Engineer: The target is a DUF1232 domain-containing protein from the Bacteroidota/Chlorobiota group.

Target sequence: MGNYGRSEKDRQLTVDELTQGIAPEDEDEILDLVDRKLAERRRKHPIRTLLSDVGLLTRMVRDRTFSLAWSSRAVILGALLYFVLPTDATPDFLPVIGYLDDTVVLGIVIRRLSAEIDNYRLHLARR

Starting minibinder: QSAIIRLLSYIIIRLYRRIKRRKAKLAAAEEPDPEEEEAIDEDEAILRLLIRIYTRLRRRAAA

All structures and outcomes here are computed predictions, with nothing measured in a lab.

What does Arg52→Ala + Ile53→Thr do to the binder?

Analyst: Predicted binding is weaker. In helix 2, Arg52 forms salt bridges with target Asp26 and Glu29, which alanine cannot replace, while Thr53 still rests against target Gly21. The lost charge pairing is a plausible cause, though the two replacements aren't separated. The starting design remains the current lead.

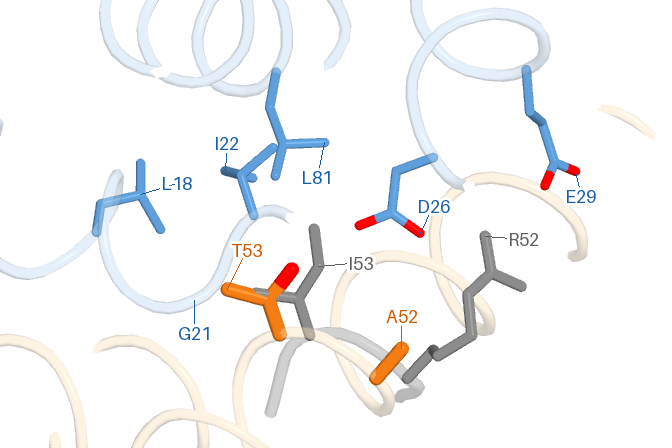
Arg52→Ala + Ile53→Thr near target Gly21, Asp26 and Glu29, with old side chains gray, new ones orange and target residues blue. Each close-up shows one of several predicted models, with close polar atoms joined by dashes; a bond that most other predictions lack is treated as absent in the text.

Engineer: What about Ile4→Leu, in helix 1?

Analyst: It is expected to reduce affinity. Ile4 lies against target Glu17 and Leu18, and with leucine the binder has no reliable placement. The side chains differ only in branching, and the contacts don't explain the loss.

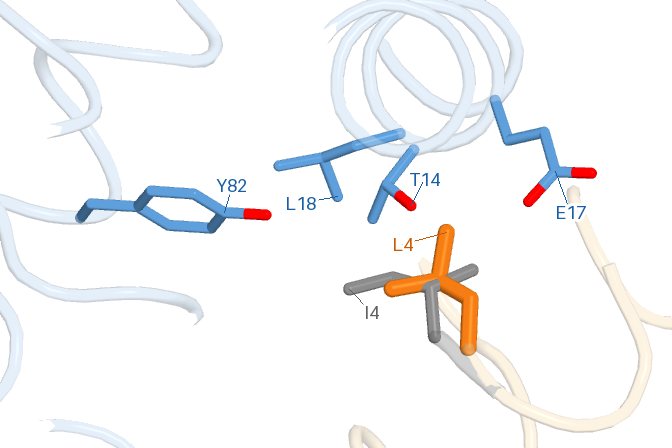
Ile4→Leu beside target Thr14, Glu17 and Leu18.

Engineer: And Leu50→Tyr?

Analyst: Predicted binding is about the same, so leucine stays. Tyrosine keeps this helix 2 position's contact with target Leu81 and Leu85 and adds a hydrogen bond to the Leu81 backbone. Salt bridges to target Arg36 and Lys37 disappear elsewhere, perhaps offsetting that.

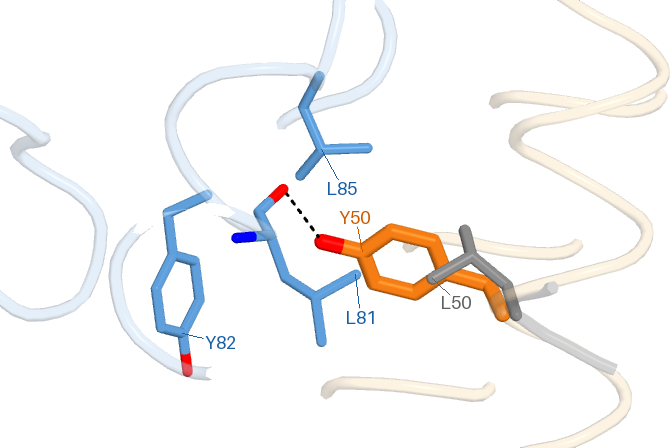
Leu50→Tyr with target Leu81, Tyr82 and Leu85.

Engineer: How does Leu57→Tyr fare?

Analyst: It is expected to hurt. Late in helix 2, tyrosine still meets target Gln20 and Gly21, and adds hydrogen bonds to the backbones of target Glu17 and Gly21. However, binder Arg56 loses its packing against Gly21, and binder Glu42 its salt bridge to target Lys37. The larger ring may disturb more than its bonds repay.

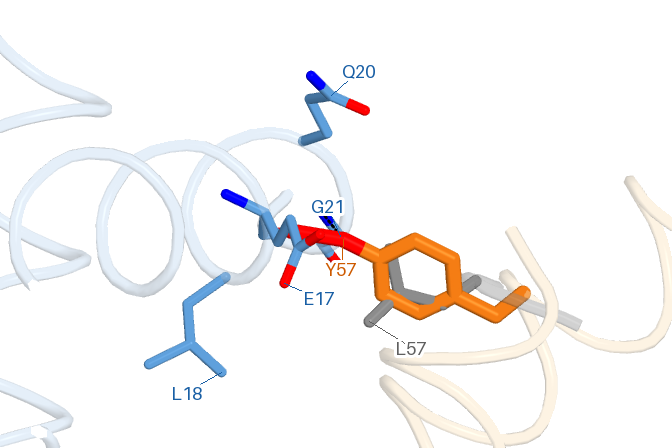
Leu57→Tyr near target Glu17, Gln20 and Gly21.

Engineer: What happens with Leu7→Ala + Arg56→Gln?

Analyst: Expected affinity is essentially unchanged, and neither is kept. Leu7 touches target Pro91, Leu94 and Leu100, whereas alanine reaches only Leu94. Gln56 stays against target Gly21 but lacks arginine's hydrogen bond there and its salt bridge to target Asp26. New helix 1 contacts with target Leu85, Ala89 and Phe93 may compensate.

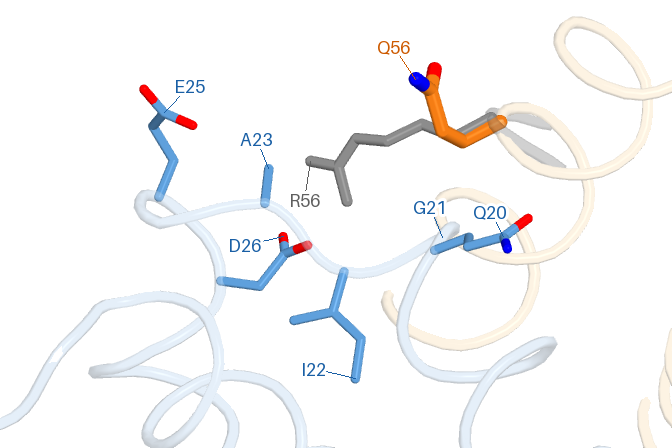
Arg56→Gln beside target Gly21, Glu25 and Asp26.

Engineer: And Leu15→Met?

Analyst: This candidate's predicted binding is weaker. Methionine settles against target Pro86 and Ala89, which leucine only grazes from helix 1. Meanwhile, binder Ile11 shifts from target Thr90 to Leu85, and the salt bridges to target Arg36 and Lys37 go. Similar changes accompany the neutral Leu50→Tyr, so the cause is unclear.

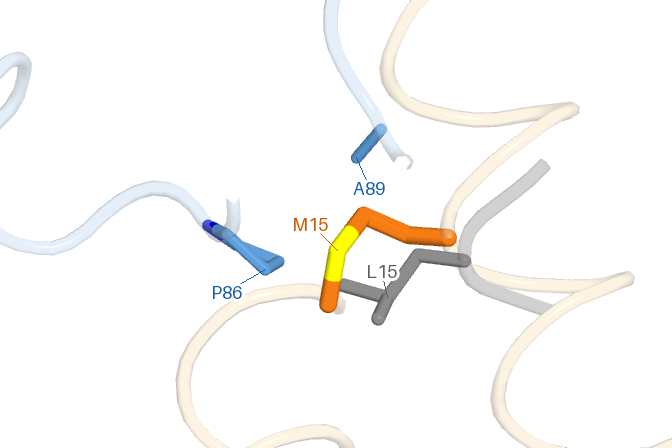
Leu15→Met next to target Pro86 and Ala89.

Engineer: What comes of Arg18→His + Ile53→Ser?

Analyst: Predicted binding is far weaker, with no dependable docking. Arg18 lies along target Pro86 and Asp88 and pairs with the aspartate's charge. Histidine is shorter and mostly neutral, while serine offers target Gly21 much less nonpolar surface than isoleucine. Either could be responsible.

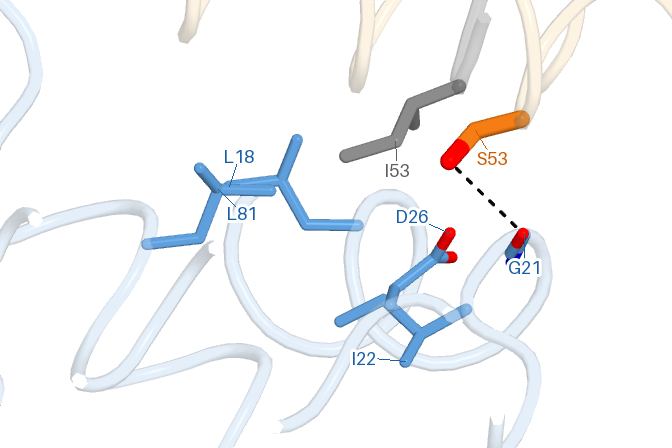
Ile53→Ser near target Gly21, Ile22 and Leu81.

Engineer: How about Glu38→Asp?

Analyst: It leaves predicted binding about level and isn't adopted. In helix 2, Glu38 only brushes target Arg36, whereas Asp38 hydrogen-bonds to it through its own backbone. The charge is conserved, and helix 1 trades contacts with target Pro91 and Leu94 for Leu85 and Ile97.

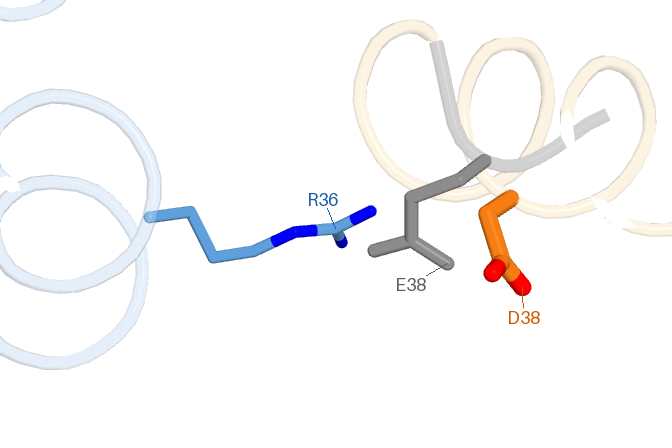
Glu38→Asp beside target Arg36.

Engineer: What does Ile46→Thr do?

Analyst: It is expected to enhance affinity, and this candidate becomes the current lead. Ile46, in helix 2, presses on target Leu33, while the smaller, more polar threonine just skims Leu33 and Val84. Binder Ile11 gains contact with target Leu85 and Pro86, and binder Ile53 with target Leu81, though some other contacts go. Less bulk here may let both helices seat better.

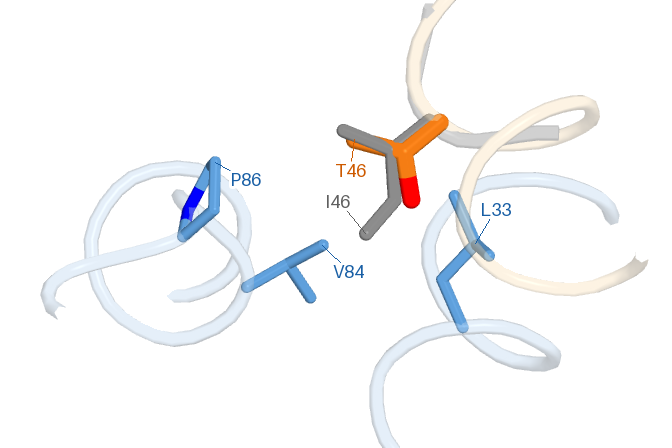
Ile46→Thr with target Leu33, Val84 and Pro86.

Engineer: On that background, what about Leu50→Met + Arg52→Tyr?

Analyst: The pair is expected to hurt badly, and the binder's position becomes uncertain. Leu50 sits against target Leu85, and methionine is at least still hydrophobic. Tyrosine cannot reproduce Arg52's salt bridges to target Asp26 and Glu29, making it the likelier culprit, though it isn't tested alone.

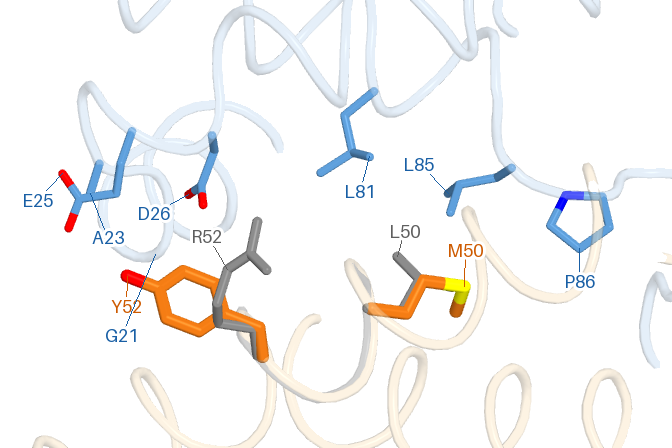
Leu50→Met + Arg52→Tyr laid onto the earlier design's pose, near target Asp26, Leu81 and Leu85.

Engineer: And Arg52→Gly + Ile53→Thr + Arg56→Tyr?

Analyst: Predicted binding is much weaker, and no trustworthy complex emerges. Both arginines that pair with target Asp26 are gone, and the side chain meeting target Gly21 and Leu81 shrinks. Glycine may also loosen helix 2. Each candidate lacking Arg52 fares worse, suggesting that this acidic patch needs a positive partner.

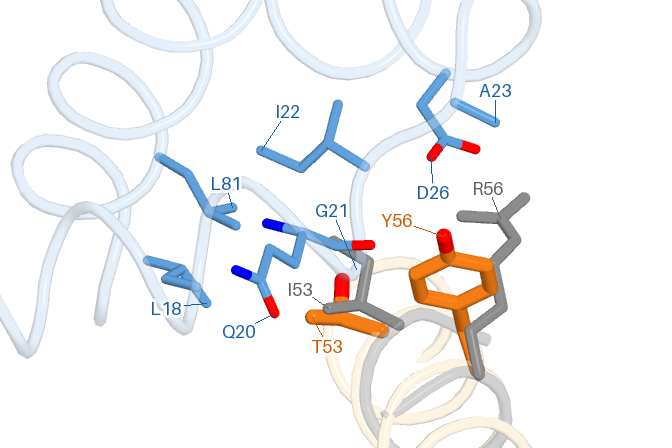
Ile53→Thr + Arg56→Tyr laid onto the earlier design's pose, near target Gly21, Asp26 and Leu81.

Engineer: What is the effect of Glu42→Lys + Arg56→Phe?

Analyst: Together they are expected to reduce affinity. Lys42 turns a like-charge encounter with target Glu40 into a salt bridge. Phe56 still touches target Gly21 but gives up the hydrogen bond and the bridge to target Asp26, and packing on target Ile30 and Leu81 is lost elsewhere. Gln56 drops the same polar bonds in a neutral candidate, so their loss alone may not explain this.

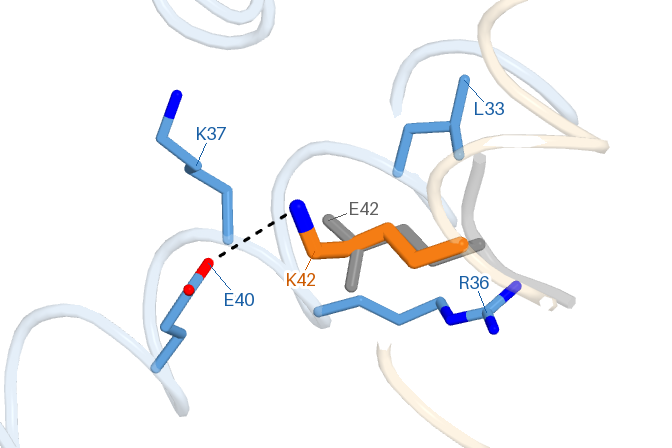
Glu42→Lys among target Arg36, Lys37 and Glu40.

Engineer: How does Ile4→Leu + Arg14→Gln turn out?

Analyst: Predicted binding is stronger, and both join the current lead. Leu4 keeps target Glu17 and Leu18 but lets go of Thr14. Gln14 only grazes target Ala89, where arginine packs, and binder Leu7 picks up target Val96. These contacts offer no clear explanation. Since Ile4→Leu alone is unfavorable in the starting design, the difference may lie with Gln14 or the Thr46 background.

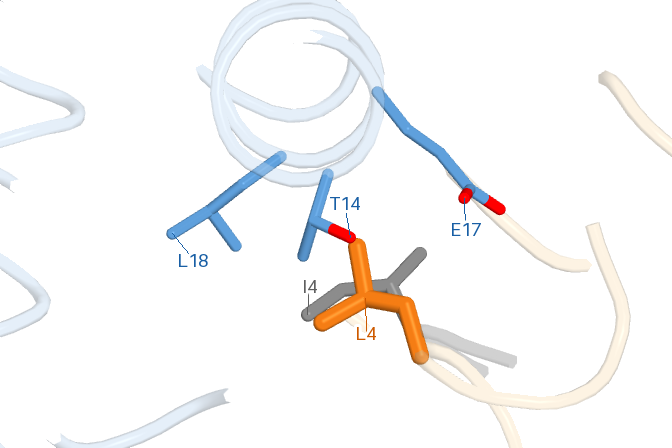
Ile4→Leu near target Thr14, Glu17 and Leu18.

Engineer: What about Ile11→Thr + Ala39→Ser + Leu57→Asn?

Analyst: The combination is expected to help, and all three carry forward. Position 11 moves from target Pro86 and Thr90 to Leu85 and Ala89. Ser39 hydrogen-bonds to target Glu40, where alanine has no lasting contact. Asn57 gives up target Gln20 but hydrogen-bonds to the Gly21 backbone. Compact polar groups seem to suit these sites, though no single replacement can take the credit.

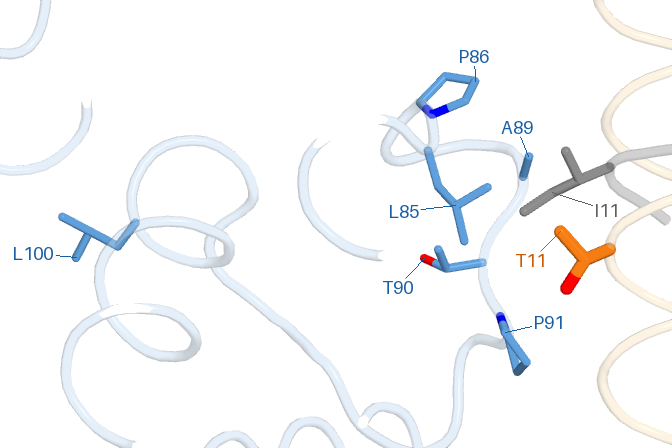
Ile11→Thr beside target Leu85, Pro86, Ala89 and Thr90.

Engineer: And Leu15→Lys?

Analyst: It is expected to reduce affinity sharply, leaving no convincing bound arrangement. In the current lead, Leu15 rests on target Pro86, a nonpolar surface that probably accommodates a charge poorly. Methionine is unfavorable too, so leucine's shorter, branched shape may also matter.

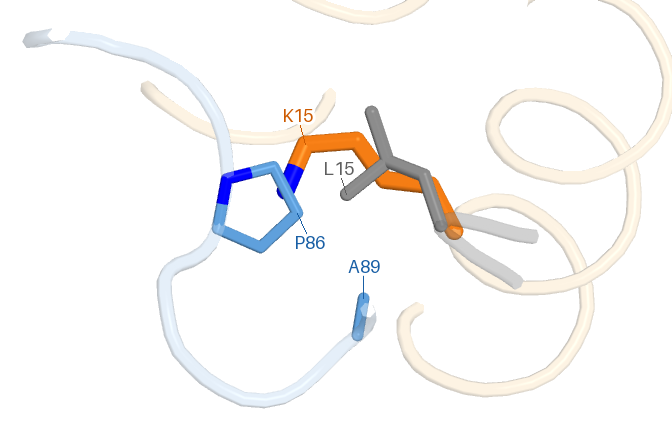
Leu15→Lys near target Pro86 and Ala89.

Engineer: What follows from Leu8→Ala + Arg21→His + Asp43→Pro?

Analyst: Far weaker predicted binding. Arg21's salt bridge to target Asp88 disappears, as do the light touches of Leu8 on target Leu18 and Asp43 on target Pro86. None of the new residues holds a contact. Proline may also distort helix 2, but the effects can't be separated.

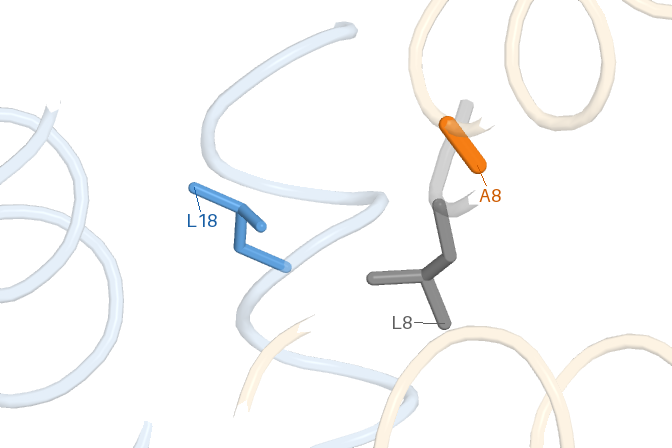
Leu8→Ala beside target Leu18.

Engineer: How does Leu7→Gly + Glu42→Thr do?

Analyst: Predicted binding is stronger, making this the current lead. Thr42 keeps contact with target Arg36 without placing a negative charge beside target Glu40. Gly7 abandons target Leu18 and Pro91 and only skims Arg11 and Leu13. Helix 1 finds new partners: binder Leu8 and Thr11 meet target Leu13, and binder Tyr10 meets target Arg11. Either the relieved repulsion or this repacking could account for the gain.

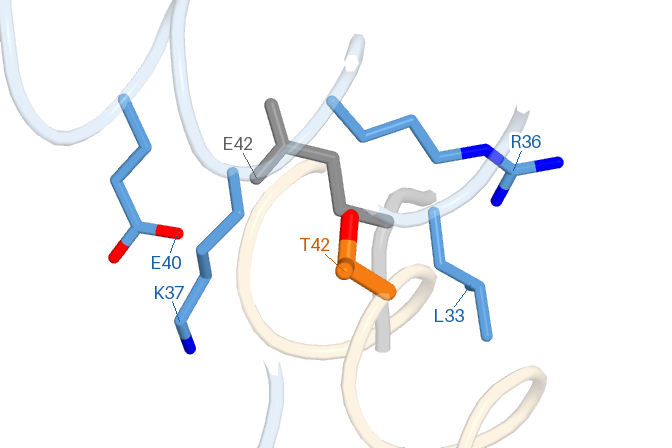
Glu42→Thr with target Arg36, Lys37 and Glu40.

Engineer: And Glu35→Asn + Asp41→Glu?

Analyst: Expected affinity hardly moves, so neither is kept. Asn35 still lies against target Arg43 but loses the salt bridge, and Glu41, like aspartate, only brushes target Arg36. Binder Arg18 also loses its hold on target Asp88, so these particular bridges appear dispensable in this candidate.

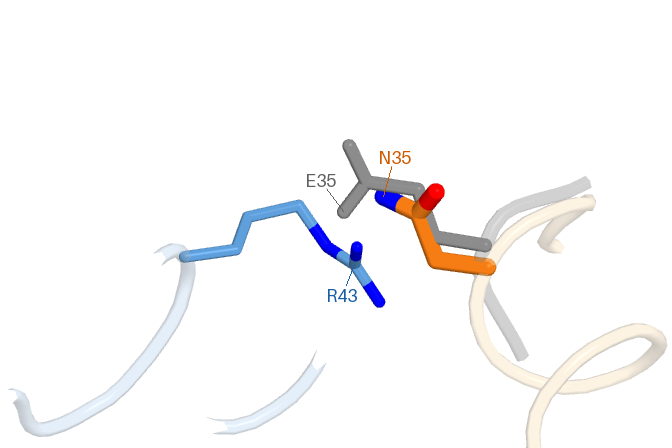
Glu35→Asn next to target Arg43.

Engineer: Which design is best overall?

Analyst: The one carrying Ile4→Leu + Leu7→Gly + Ile11→Thr + Arg14→Gln + Ala39→Ser + Glu42→Thr + Ile46→Thr + Leu57→Asn. Its predicted binding is far stronger than the starting design's, and its interface is modelled with confidence.

Its sequence: QSALIRGLSYTIIQLYRRIKRRKAKLAAAEEPDPEEEESIDTDEATLRLLIRIYTRNRRRAAA

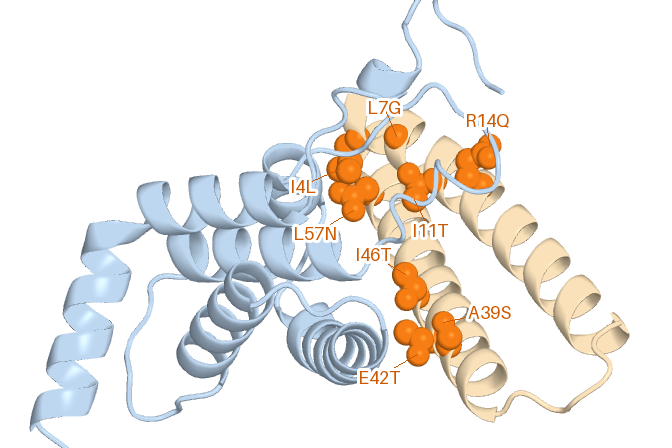
The final complex, with the target pale blue, the binder pale orange and side chains that differ from the start as orange spheres.

Engineer: What does this target want from a binder?

Analyst: The predictions favor positive side chains facing two acidic sites. Binder Arg52 pairs with target Asp26 and Glu29, supported by the more negotiable Arg56 at target Glu25 and Asp26. Binder Arg18 and Arg21 pair with Asp88 in a target loop.

They also favor moderate nonpolar side chains for packing: binder Leu15 on target Pro86, Leu50 on target Leu85, Leu49 by target Leu33, and Ile53 on target Gly21. Early in helix 1, Leu4, Leu8, Tyr10 and Thr11 cover the target's stretch from Glu8 to Gln20, with glycine at binder position 7.

Elsewhere, compact, neutral polar residues are preferred: binder Thr46 by target Val84, Ser39 and Thr42 by target Glu40 and Arg36, and Asn57 at the target's Gly21 backbone. Only Thr46's benefit is shown in isolation.

The predictions argue against methionine or lysine at binder position 15 and tyrosine at 57. On the evidence of combined replacements, they also disfavor removing Arg52, putting histidine at 18 or 21, and placing proline within helix 2.